User: The target is dihydrofolate reductase from Crocinitomicaceae.
Target sequence: MRVSIIVAVAKNGVIGRKNNLVWRLRDDMKFFSDTTRGHTVITGRKNYESIPEKYRPLPNRSNIVVTRNTDFVAPGSHVVHSLAAAMEYAADIGTAEAFIIGGGEIYRQALERLNVERVLLTHVNAEPEGDTFFELDSVATGWHRTSLGEFRADDRNEHGFEIVEYSRVDS
Starting binder: MTEDELYDFVEKIVMEAMKEEKEKRKKKKEEKGDDDDEDVYVDMFFFKFVFLFLLEKAMDALERLEQ

The two are predicted to dock like this:
């Protein structure tokens, strides 16, 4: 089973802002959709709970919610209480690839506690104001870097960006 | 319907759903006073998640029309 992070990050490390979108990037949205379809996605409770019940779980994907709240119920999703338990469940159901899709705390825990085999990182050419971050230094060294595409700012993408696969260097 | 038209349609619905969620969150904050978890990635996560949900539903519906 391969464990991957998928995330879009600005030049200043921003991934989000309270009460605002920081960007709209259609081609990145398509990449996210195509890449995760048919696989497992892993989210934190606060982000998952923010979604109205009528819009969850994500279709065509196995959904896992990680929470310390033992009373949390998420119909159609599998609730676990640690990232380690999420990995065990994903493996038990025959997952080929599990994607960590946010939020910010789950990304940090994944990098600290799991053997993340790749980071699919969209480098957004912008420096917006924000209050939620991804630690870009976590992929500065020790990763093989492969460009998956470059995109210009246009009617579909508010900013230019490059999608990069960071994979573990053979140890 | 073109892919761009489908994405335009889905985006409008997502933006409306986000407005509704922002109003609910604003009301909860006024009642509680704060939110100790400052992970505000929620708005970007919400957009991506709900957009993907609606896109998948629309694509599935279009596939059924080919039968």
């Amino acid at each position: 089973m391969r464990v991957s992070i998928i995330v879009a990050v600005a030049k200043n490390g921003v991934i989000g802002r309270k009460n605002n979108l920081v960007w709209r990037l259609r081609d990145d949205m398509k990449f996210f959709s195509d890449t995760t379809r048919g696989h497992t996605v892993i989210t934190g409770r606060k982000n998952y709970e923010s979604i109205p019940e009528k819009y969850r779980p994500l279709p065509n994907r196995s959904n896992i919610v990680v929470t310390r709240n033992t009373d949390f119920v998420a119909p159609g999703s599998h609730v676990v209480h640690s990232l380690a338990a999420a990995m065990e469940y994903a493996a038990d159901i025959g997952t080929a690839e599990a994607f960590i899709i946010g939020g910010g705390e789950i990304y940090r825990q994944a990098l600290e506690r799991l053997n993340v085999e790749r980071v699919l990182l969209t480098h957004v050419n912008a420096e917006p104001e924000g209050d939620t971050f991804f630690e870009l230094d976590s992929v500065a060294t020790g990763w093989h870097r492969t460009s998956l595409g470059e995109f210009r700012a246009d009617d579909r993408n508010e900013h230019g960006f490059e999608i990069v696969e960071y994979s573990r260097v053979d140890s | 319907m073109t892919e761009d038209e489908l994405y335009d349609f889905v985006e409008k619905i997502v933006m409306e759903a986000m407005k509704e969620e922002k109003e609910k969150r604003k009301k909860k904050k006024e009642e509680k006073g704060d939110d100790d978890d400052e992970d505000v990635y929620v708005d970007m996560f919400f957009f991506k998640f709900v957009f993907l949900f609606l896109l998948e539903k629309a694509m599935d519906a279009l596939e059924r029309l080919e039968q």
The structures and binding outcomes discussed here are all computational estimates, and none has been measured. First, E3K/F45W: what do those two positions do in the parent, and what follows?

Model: Glu3, on the binder's first helix, forms a salt bridge with the target's Lys30. Phe45, on the second helix, packs against the target's Thr43, Asn47, Ile51 and Ile101. The variant is predicted to be neutral, so the starting design remains the parent. Lys3 gives up the salt bridge and comes only loosely near the target's Asp34. Trp45 keeps all of Phe45's contacts, adds Gly102, and hydrogen-bonds to the backbone of Asn47. The larger aromatic side chain may offset the lost charge pair, but the two changes were not separated.

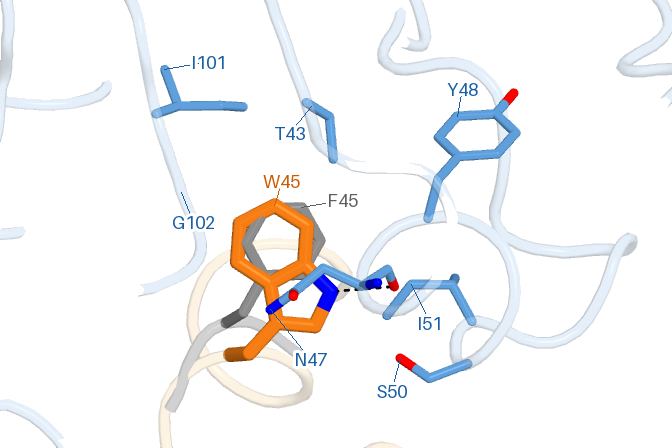
F45W, with the old side chain in gray, the new one in orange, and target residues including Thr43, Asn47, Ile51 and Ile101 in blue. Here and below, any dashes link polar atoms that lie close in one sampled model; the description keeps to bonds found in a majority of the models.

User: Next is E11Q/F45M. Glu11 also carries a negative charge, doesn't it?

Model: Yes. It sits on the first helix and forms salt bridges with the target's Arg24 and Arg26, while Phe45 has the contacts just described. This variant is also predicted to be neutral, and the parent stays as it was. Gln11 has no charge and merely rests against Arg24. Met45 keeps Asn47 and Ile101 but loses Thr43 and Ile51. Elsewhere, the binder's Arg25 gains a hydrogen bond to the backbone of the target's Ser50, which might compensate in part.

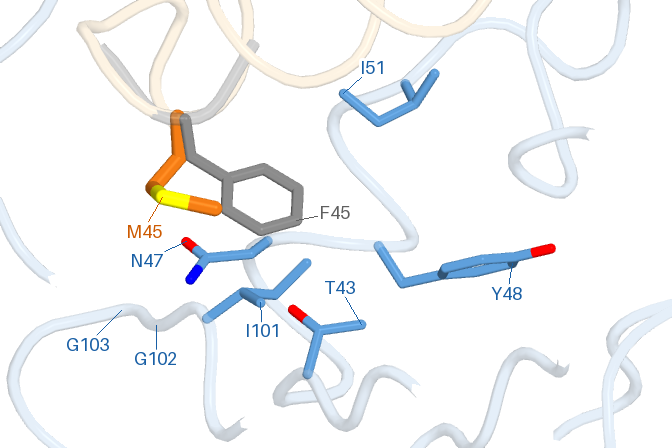
F45M, shown with target residues including Thr43, Asn47, Ile51 and Ile101.

User: What about Y7F/R25N, both on the first helix?

Model: In the parent, Tyr7 lies against the target's Arg26, and Arg25 makes only slight contact with the target's Asn19. The prediction is no real change in binding, so the parent is kept. Phe7 still covers Arg26 and now reaches the target's Lys30 too, while Asn25 has no lasting contact. Phe is Tyr without the hydroxyl, and that hydroxyl made no listed contact with the target, so a small effect is plausible.

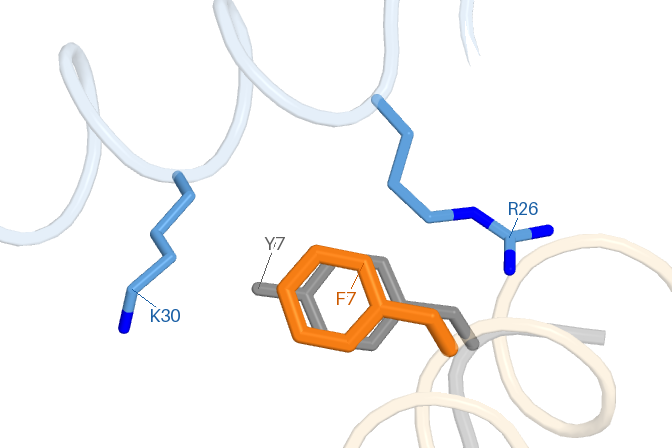
Y7F, beside the target's Arg26 and Lys30.

User: Now K22R/E56V. What does each of the original residues touch?

Model: Lys22, toward the end of the first helix, packs on the target's Asn19 and hydrogen-bonds to its backbone. Glu56, on the second helix, is busier: it forms salt bridges with the target's Arg37 and Arg61, hydrogen-bonds to Asn60, and packs on Pro59. Even so, the variant is predicted to be neutral, and the parent does not change. Arg22 keeps the packing on Asn19 without the hydrogen bond. Val56 keeps only Pro59, since it has no charge to offer the arginines. The contacts do not explain why so much can be lost at so little predicted cost.

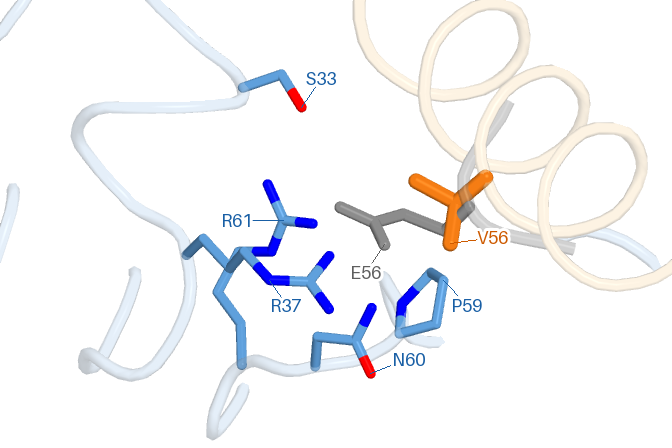
E56V, near the target's Ser33, Arg37, Pro59, Asn60 and Arg61.

User: And K48R/M59Q, on the second helix?

Model: Lys48 packs on the target's Met29 and Phe32. Met59 has only marginal contact with the target's Arg37. This variant is predicted to bind more tightly, and it becomes the new parent. Arg48 holds on to Met29 and Phe32 and adds a hydrogen bond to the backbone of the target's Ile101. Gln59 is as peripheral as Met59 was. The contacts point toward Arg48, whose longer side chain keeps the positive charge, but the pair was not split. Arg25 also gains a hydrogen bond to the backbone of the target's Ser50.

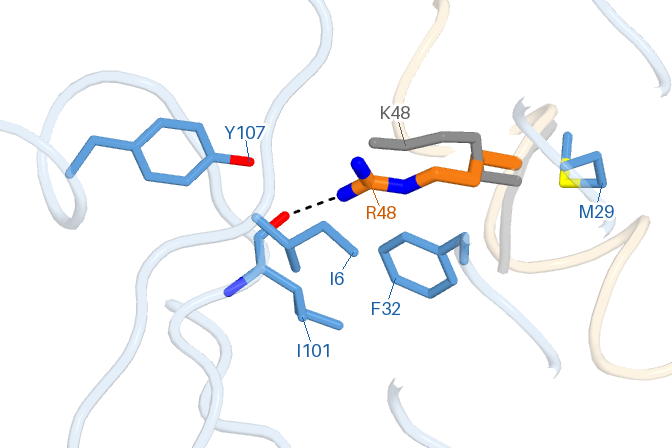
K48R, with the target's Ile6, Met29, Phe32, Ile101 and Tyr107.

User: Starting from that new parent, what does D4W/D39Y do?

Model: Both changes replace an acid with an aromatic residue. Asp4, on the first helix, forms a salt bridge with the target's Arg156; Asp39, in the loop between the helices, forms one with the target's Lys46. The outcome is predicted to be neutral, and the parent is retained. Trp4 packs on both Arg26 and Arg156, while Tyr39 finds no steady partner. A large aromatic side chain can lie against arginine, which may make up for the missing charge at position 4.

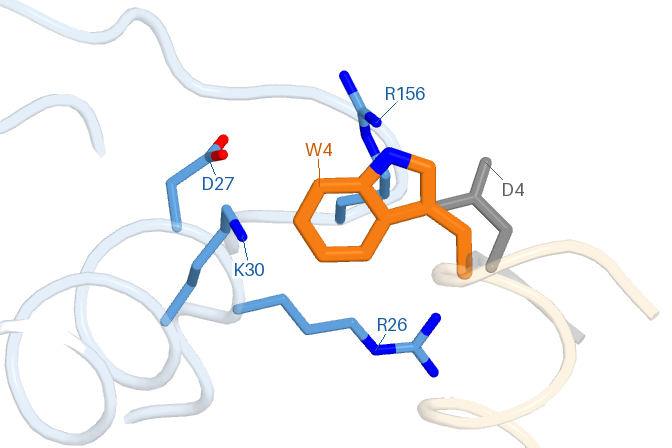
D4W, among the target's Arg26, Asp27, Lys30 and Arg156.

User: How about A17V/F46Y?

Model: Ala17, on the first helix, sits against the target's Tyr55. Phe46, on the second, packs on the target's Ser50, Ile51 and Pro52. Predicted binding is essentially unchanged, so the parent carries on. Val17 still meets Tyr55, and Tyr46 keeps all three of Phe46's partners. Both changes are conservative: one adds a little hydrophobic bulk, and the other keeps the aromatic ring.

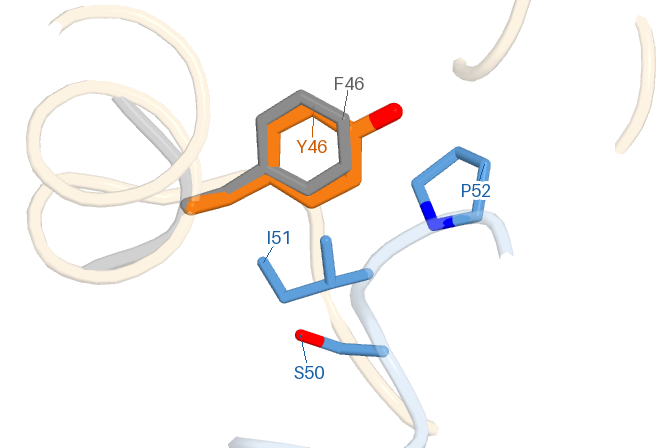
F46Y, against the target's Ser50, Ile51 and Pro52.

User: Position 46 comes up again in E3G/F46H. What is at stake there?

Model: The parent has Glu3 in its salt bridge with the target's Lys30, and Phe46 on Ser50, Ile51 and Pro52. This variant is predicted to be strongly deleterious, a large drop, and it is not carried forward. Gly3 has no side chain and makes no steady contact. His46 keeps Ile51 and Pro52 but loses Ser50. Histidine is smaller and more polar than phenylalanine, so it probably suits this hydrophobic contact less well. The two changes came together, though, and the listed losses look modest for so large a drop.

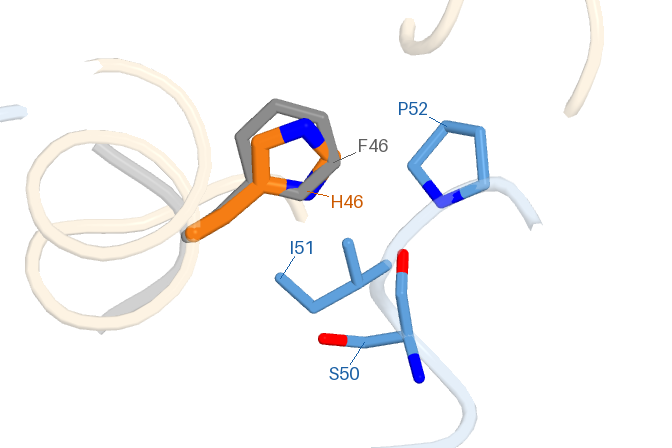
F46H, against the target's Ser50, Ile51 and Pro52.

User: Then D4E/F47L. Both look fairly conservative.

Model: On paper, yes. Asp4 pairs with the target's Arg156, and Phe47, on the second helix, packs on the target's Leu21, Arg24 and Met29. Yet the variant is expected to be a weaker binder, and the parent stands. Glu4 keeps Arg156 and adds a salt bridge with Arg26, whereas Leu47 retains only Met29. Leucine is smaller and lacks the aromatic ring, so position 47 is the likelier source of the loss, though the pair does not prove it. Lys22 also loses its contacts with the target's Asn19.

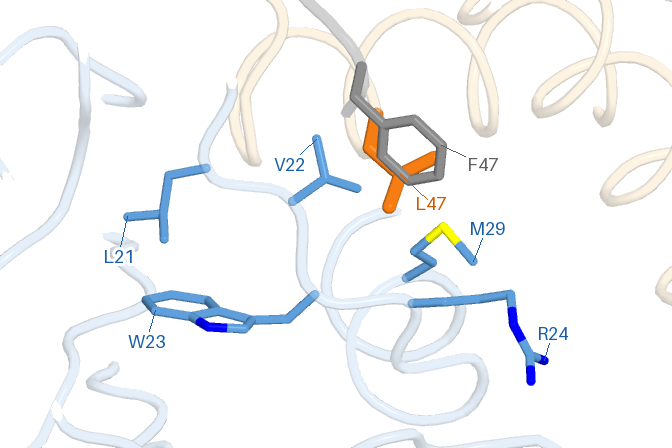
F47L, beside the target's Leu21, Val22, Trp23, Arg24 and Met29.

User: What if two acids are altered, as in D39E/D60N?

Model: Asp39 forms a salt bridge with the target's Lys46 from the loop. Asp60, near the end of the second helix, forms one with the target's Arg37 and hydrogen-bonds to its Asn60. The prediction is neutral, leaving the parent in place. Glu39 has the same charge but no steady contact. The binder's new Asn60 loses the charge yet still hydrogen-bonds to both Arg37 and the target's own Asn60. Keeping those polar contacts may be enough here.

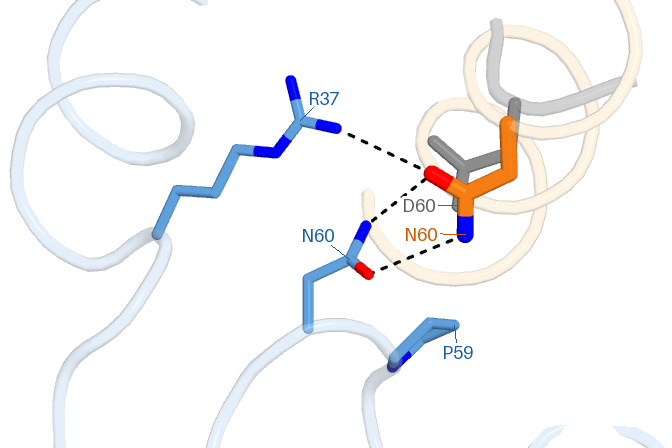
D60N, near the target's Arg37, Pro59 and Asn60.

User: M44Q/F49W changes two hydrophobic residues on the second helix. What were they touching?

Model: Met44 packs on the target's Leu21, Val22 and Trp23, and Phe49 on its Tyr48, Ile51, Arg56 and Leu58. The variant is predicted to be beneficial, and it replaces the parent. Gln44 hydrogen-bonds to the backbone of Val22 and Trp23 while still packing on Val22. Trp49 gives up Arg56 but reaches Thr43, Pro57 and Ile101, and hydrogen-bonds to the backbone of Tyr55. A bigger aromatic side chain and a polar one that finds partners are both plausible contributors; nothing here divides the credit.

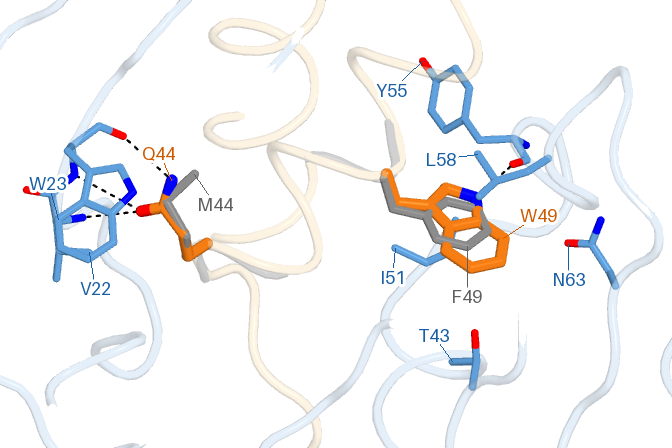
M44Q and F49W, with target residues including Val22, Trp23, Thr43, Ile51, Tyr55 and Leu58.

User: With Gln44 and Trp49 now in the parent, what does Y41Q/R48K do?

Model: Tyr41, in the loop, packs on the target's Lys18 and Asn19. Arg48 packs on Met29 and Phe32 and hydrogen-bonds to the backbone of Ile101. The variant is predicted to bind more weakly, so the parent is kept. Gln41 leaves Lys18 and Asn19 and touches Ser50 instead. Lys48 keeps its packing but loses the hydrogen bond to Ile101. Arg25 loses its hydrogen bond to Ser50 as well. Glutamine may be a poor stand-in for a large aromatic residue at 41, but a contribution from 48 cannot be excluded.

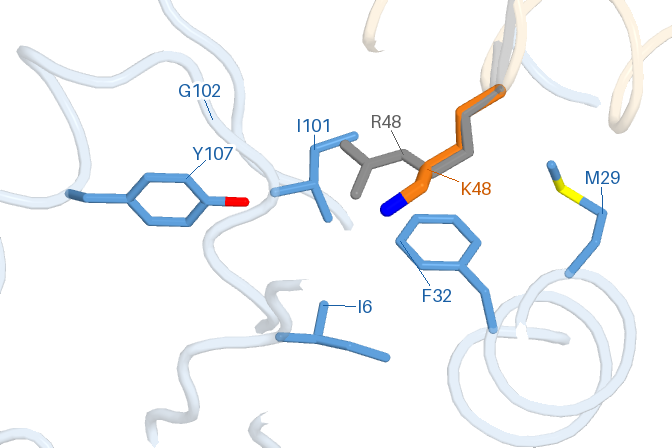
R48K, with target residues including Met29, Phe32, Ile101 and Tyr107.

User: Does a hydrophobic replacement at 41 behave differently? Take Y41L/F51Y.

Model: Tyr41 starts from the same contacts with Lys18 and Asn19, and Phe51, on the second helix, packs on the target's Met29. This time the variant is predicted to be neutral, and the parent is unchanged. Leu41 stays on Lys18 but leaves Asn19; Tyr51 remains against Met29. Hydrophobic bulk at 41 may therefore be enough, with or without an aromatic ring.

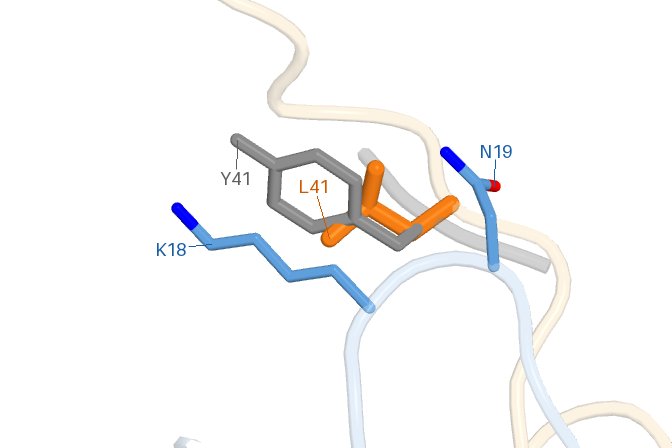
Y41L, beside the target's Lys18 and Asn19.

User: E38S/E63K removes two negative charges. Do they matter?

Model: Glu38, in the loop, has no steady contact with the target, and Glu63, near the end of the second helix, only grazes the target's Arg37. Binding is predicted to stay level, and the parent with it. Neither Ser38 nor Lys63 has a steady contact. With so little contact to lose, a neutral result is unsurprising.

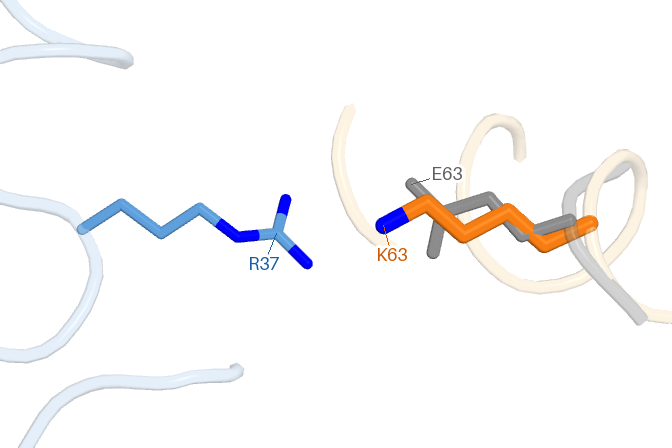
E63K, near the target's Arg37.

User: What happens when neighbors change together, as in F46V/F47E?

Model: Phe46 packs on the target's Ser50, Ile51 and Pro52, and Phe47 on its Leu21, Arg24 and Met29. The variant is predicted to be deleterious and is set aside. Val46 loses Pro52. Glu47 loses Met29, though it still touches Leu21 and gains a salt bridge with Arg24. Meanwhile Glu11 loses its own salt bridge with that arginine. Replacing two large aromatic side chains with a smaller one and a charged one probably weakens the hydrophobic contact, but the share of each is unknown.

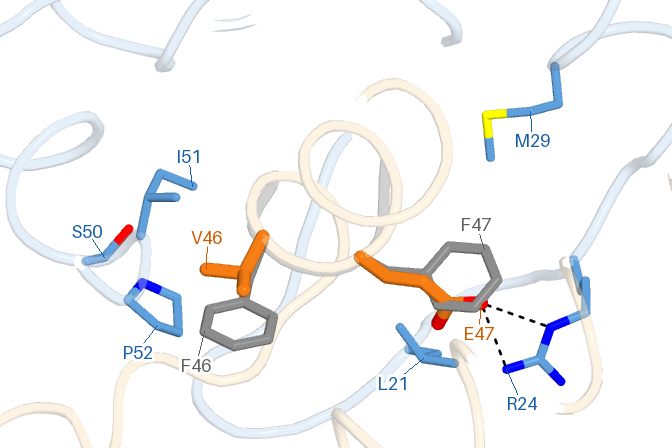
F46V and F47E, with the target's Leu21, Arg24, Met29, Ser50, Ile51 and Pro52.

User: And E38W/R48V?

Model: Glu38 has no steady contact to lose; Arg48 has its packing on Met29 and Phe32 and its hydrogen bond to the backbone of Ile101. The result is predicted to be neutral, and the parent remains. Trp38 finds no steady contact either, and Val48 keeps only Met29. The contacts do not explain why losing the rest costs so little. It does suggest that the hydrogen bond to Ile101 is not essential.

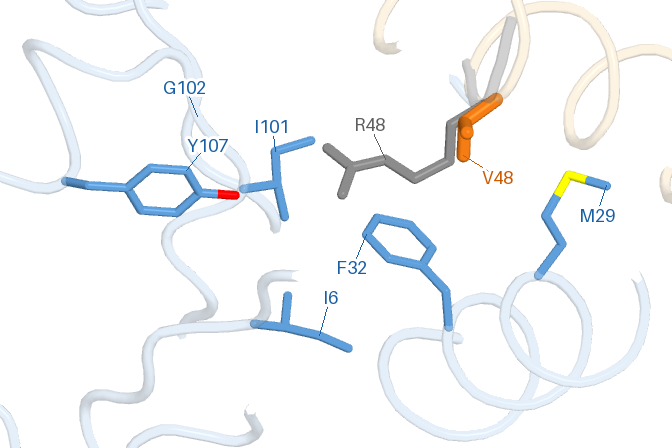
R48V, with target residues including Met29, Phe32, Ile101 and Tyr107.

User: Now W49M/F53R. What would Met49 have to replace?

Model: A good deal: Trp49 packs on the target's Thr43, Tyr48, Ile51, Pro57, Leu58 and Ile101, and hydrogen-bonds to the backbone of Tyr55. Phe53, further along the second helix, packs on Tyr55, Arg56, Pro57 and Pro59. The variant is nevertheless predicted to be neutral, so the parent holds. Met49 keeps only Ile51, Leu58 and Ile101. Arg53 still packs on Tyr55, Arg56 and Pro59, and hydrogen-bonds to the backbone of Lys54, Arg56 and Pro57. Those new polar contacts may balance what Met49 gives up.

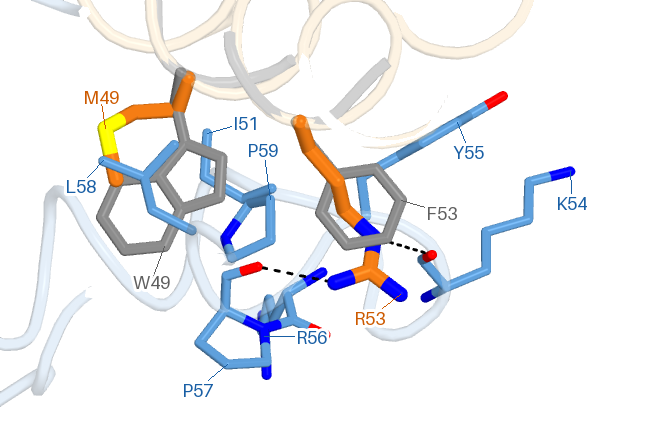
W49M and F53R, with target residues including Ile51, Lys54, Tyr55, Arg56, Pro57 and Leu58.

User: What about E38R/F51Q?

Model: Glu38 is again without a steady contact, and Phe51 packs on the target's Met29. Predicted binding is about equal, and the parent is not replaced. Arg38 comes only slightly near the target's Glu49, while Gln51 still lies against Met29. This contact evidently tolerates a polar side chain in the model.

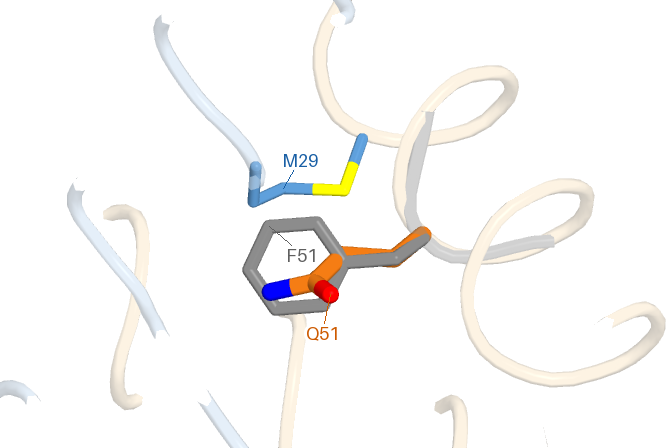
F51Q, against the target's Met29.

User: Which design is best overall, then?

Model: The parent that carries K48R/M59Q and M44Q/F49W. It is predicted to bind more tightly than the starting design.
Final binder: MTEDELYDFVEKIVMEAMKEEKEKRKKKKEEKGDDDDEDVYVDQFFFRWVFLFLLEKAQDALERLEQ

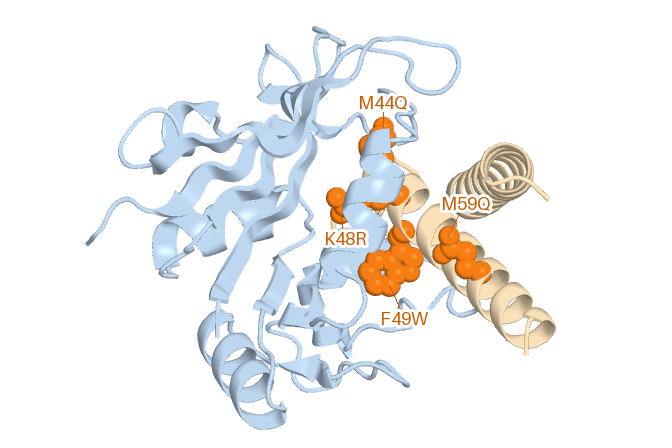
The whole final complex, with the target in pale blue, the binder in pale orange, and the side chains that differ from the start as orange spheres.

User: What does this target want from a binder?

Model: The predictions favor a second helix that presents large aromatic side chains to the target. Position 46 faces Ser50, Ile51 and Pro52: Phe and Tyr are both tolerated, while His and Val appear only in variants that do worse. Position 47 faces Leu21, Arg24 and Met29, and Phe is the safest choice, since Leu and Glu also appear only in weaker variants. Each of those losses came with a second change, so the evidence is suggestive.

Position 49 can use Trp to reach from Thr43 to Leu58, though Met alongside Arg53 is predicted to do as well. Position 44 can take Gln, which reaches the backbone of Val22 and Trp23. Position 45 accepts Phe, Trp or Met, and position 51 Phe, Tyr or Gln. At 48, Arg is in the best design, but Val is neutral and Lys was tested only beside Y41Q. In the loop, Tyr or Leu at 41 looks safer than Gln.

The target also offers many positive charges: Arg24, Arg26, Lys30 and Arg156 near the first helix, and Arg37 and Arg61 near the end of the second. Acids at binder positions 3, 4, 8, 11, 56 and 60 pair with them. Most single losses among these look affordable, as E11Q, E56V and D60N show within their pairs, and Asp8 was never changed. The case to avoid is E3G together with F46H, the largest predicted drop. Positions 38, 59 and 63 barely meet the target, so changes there are expected to matter little.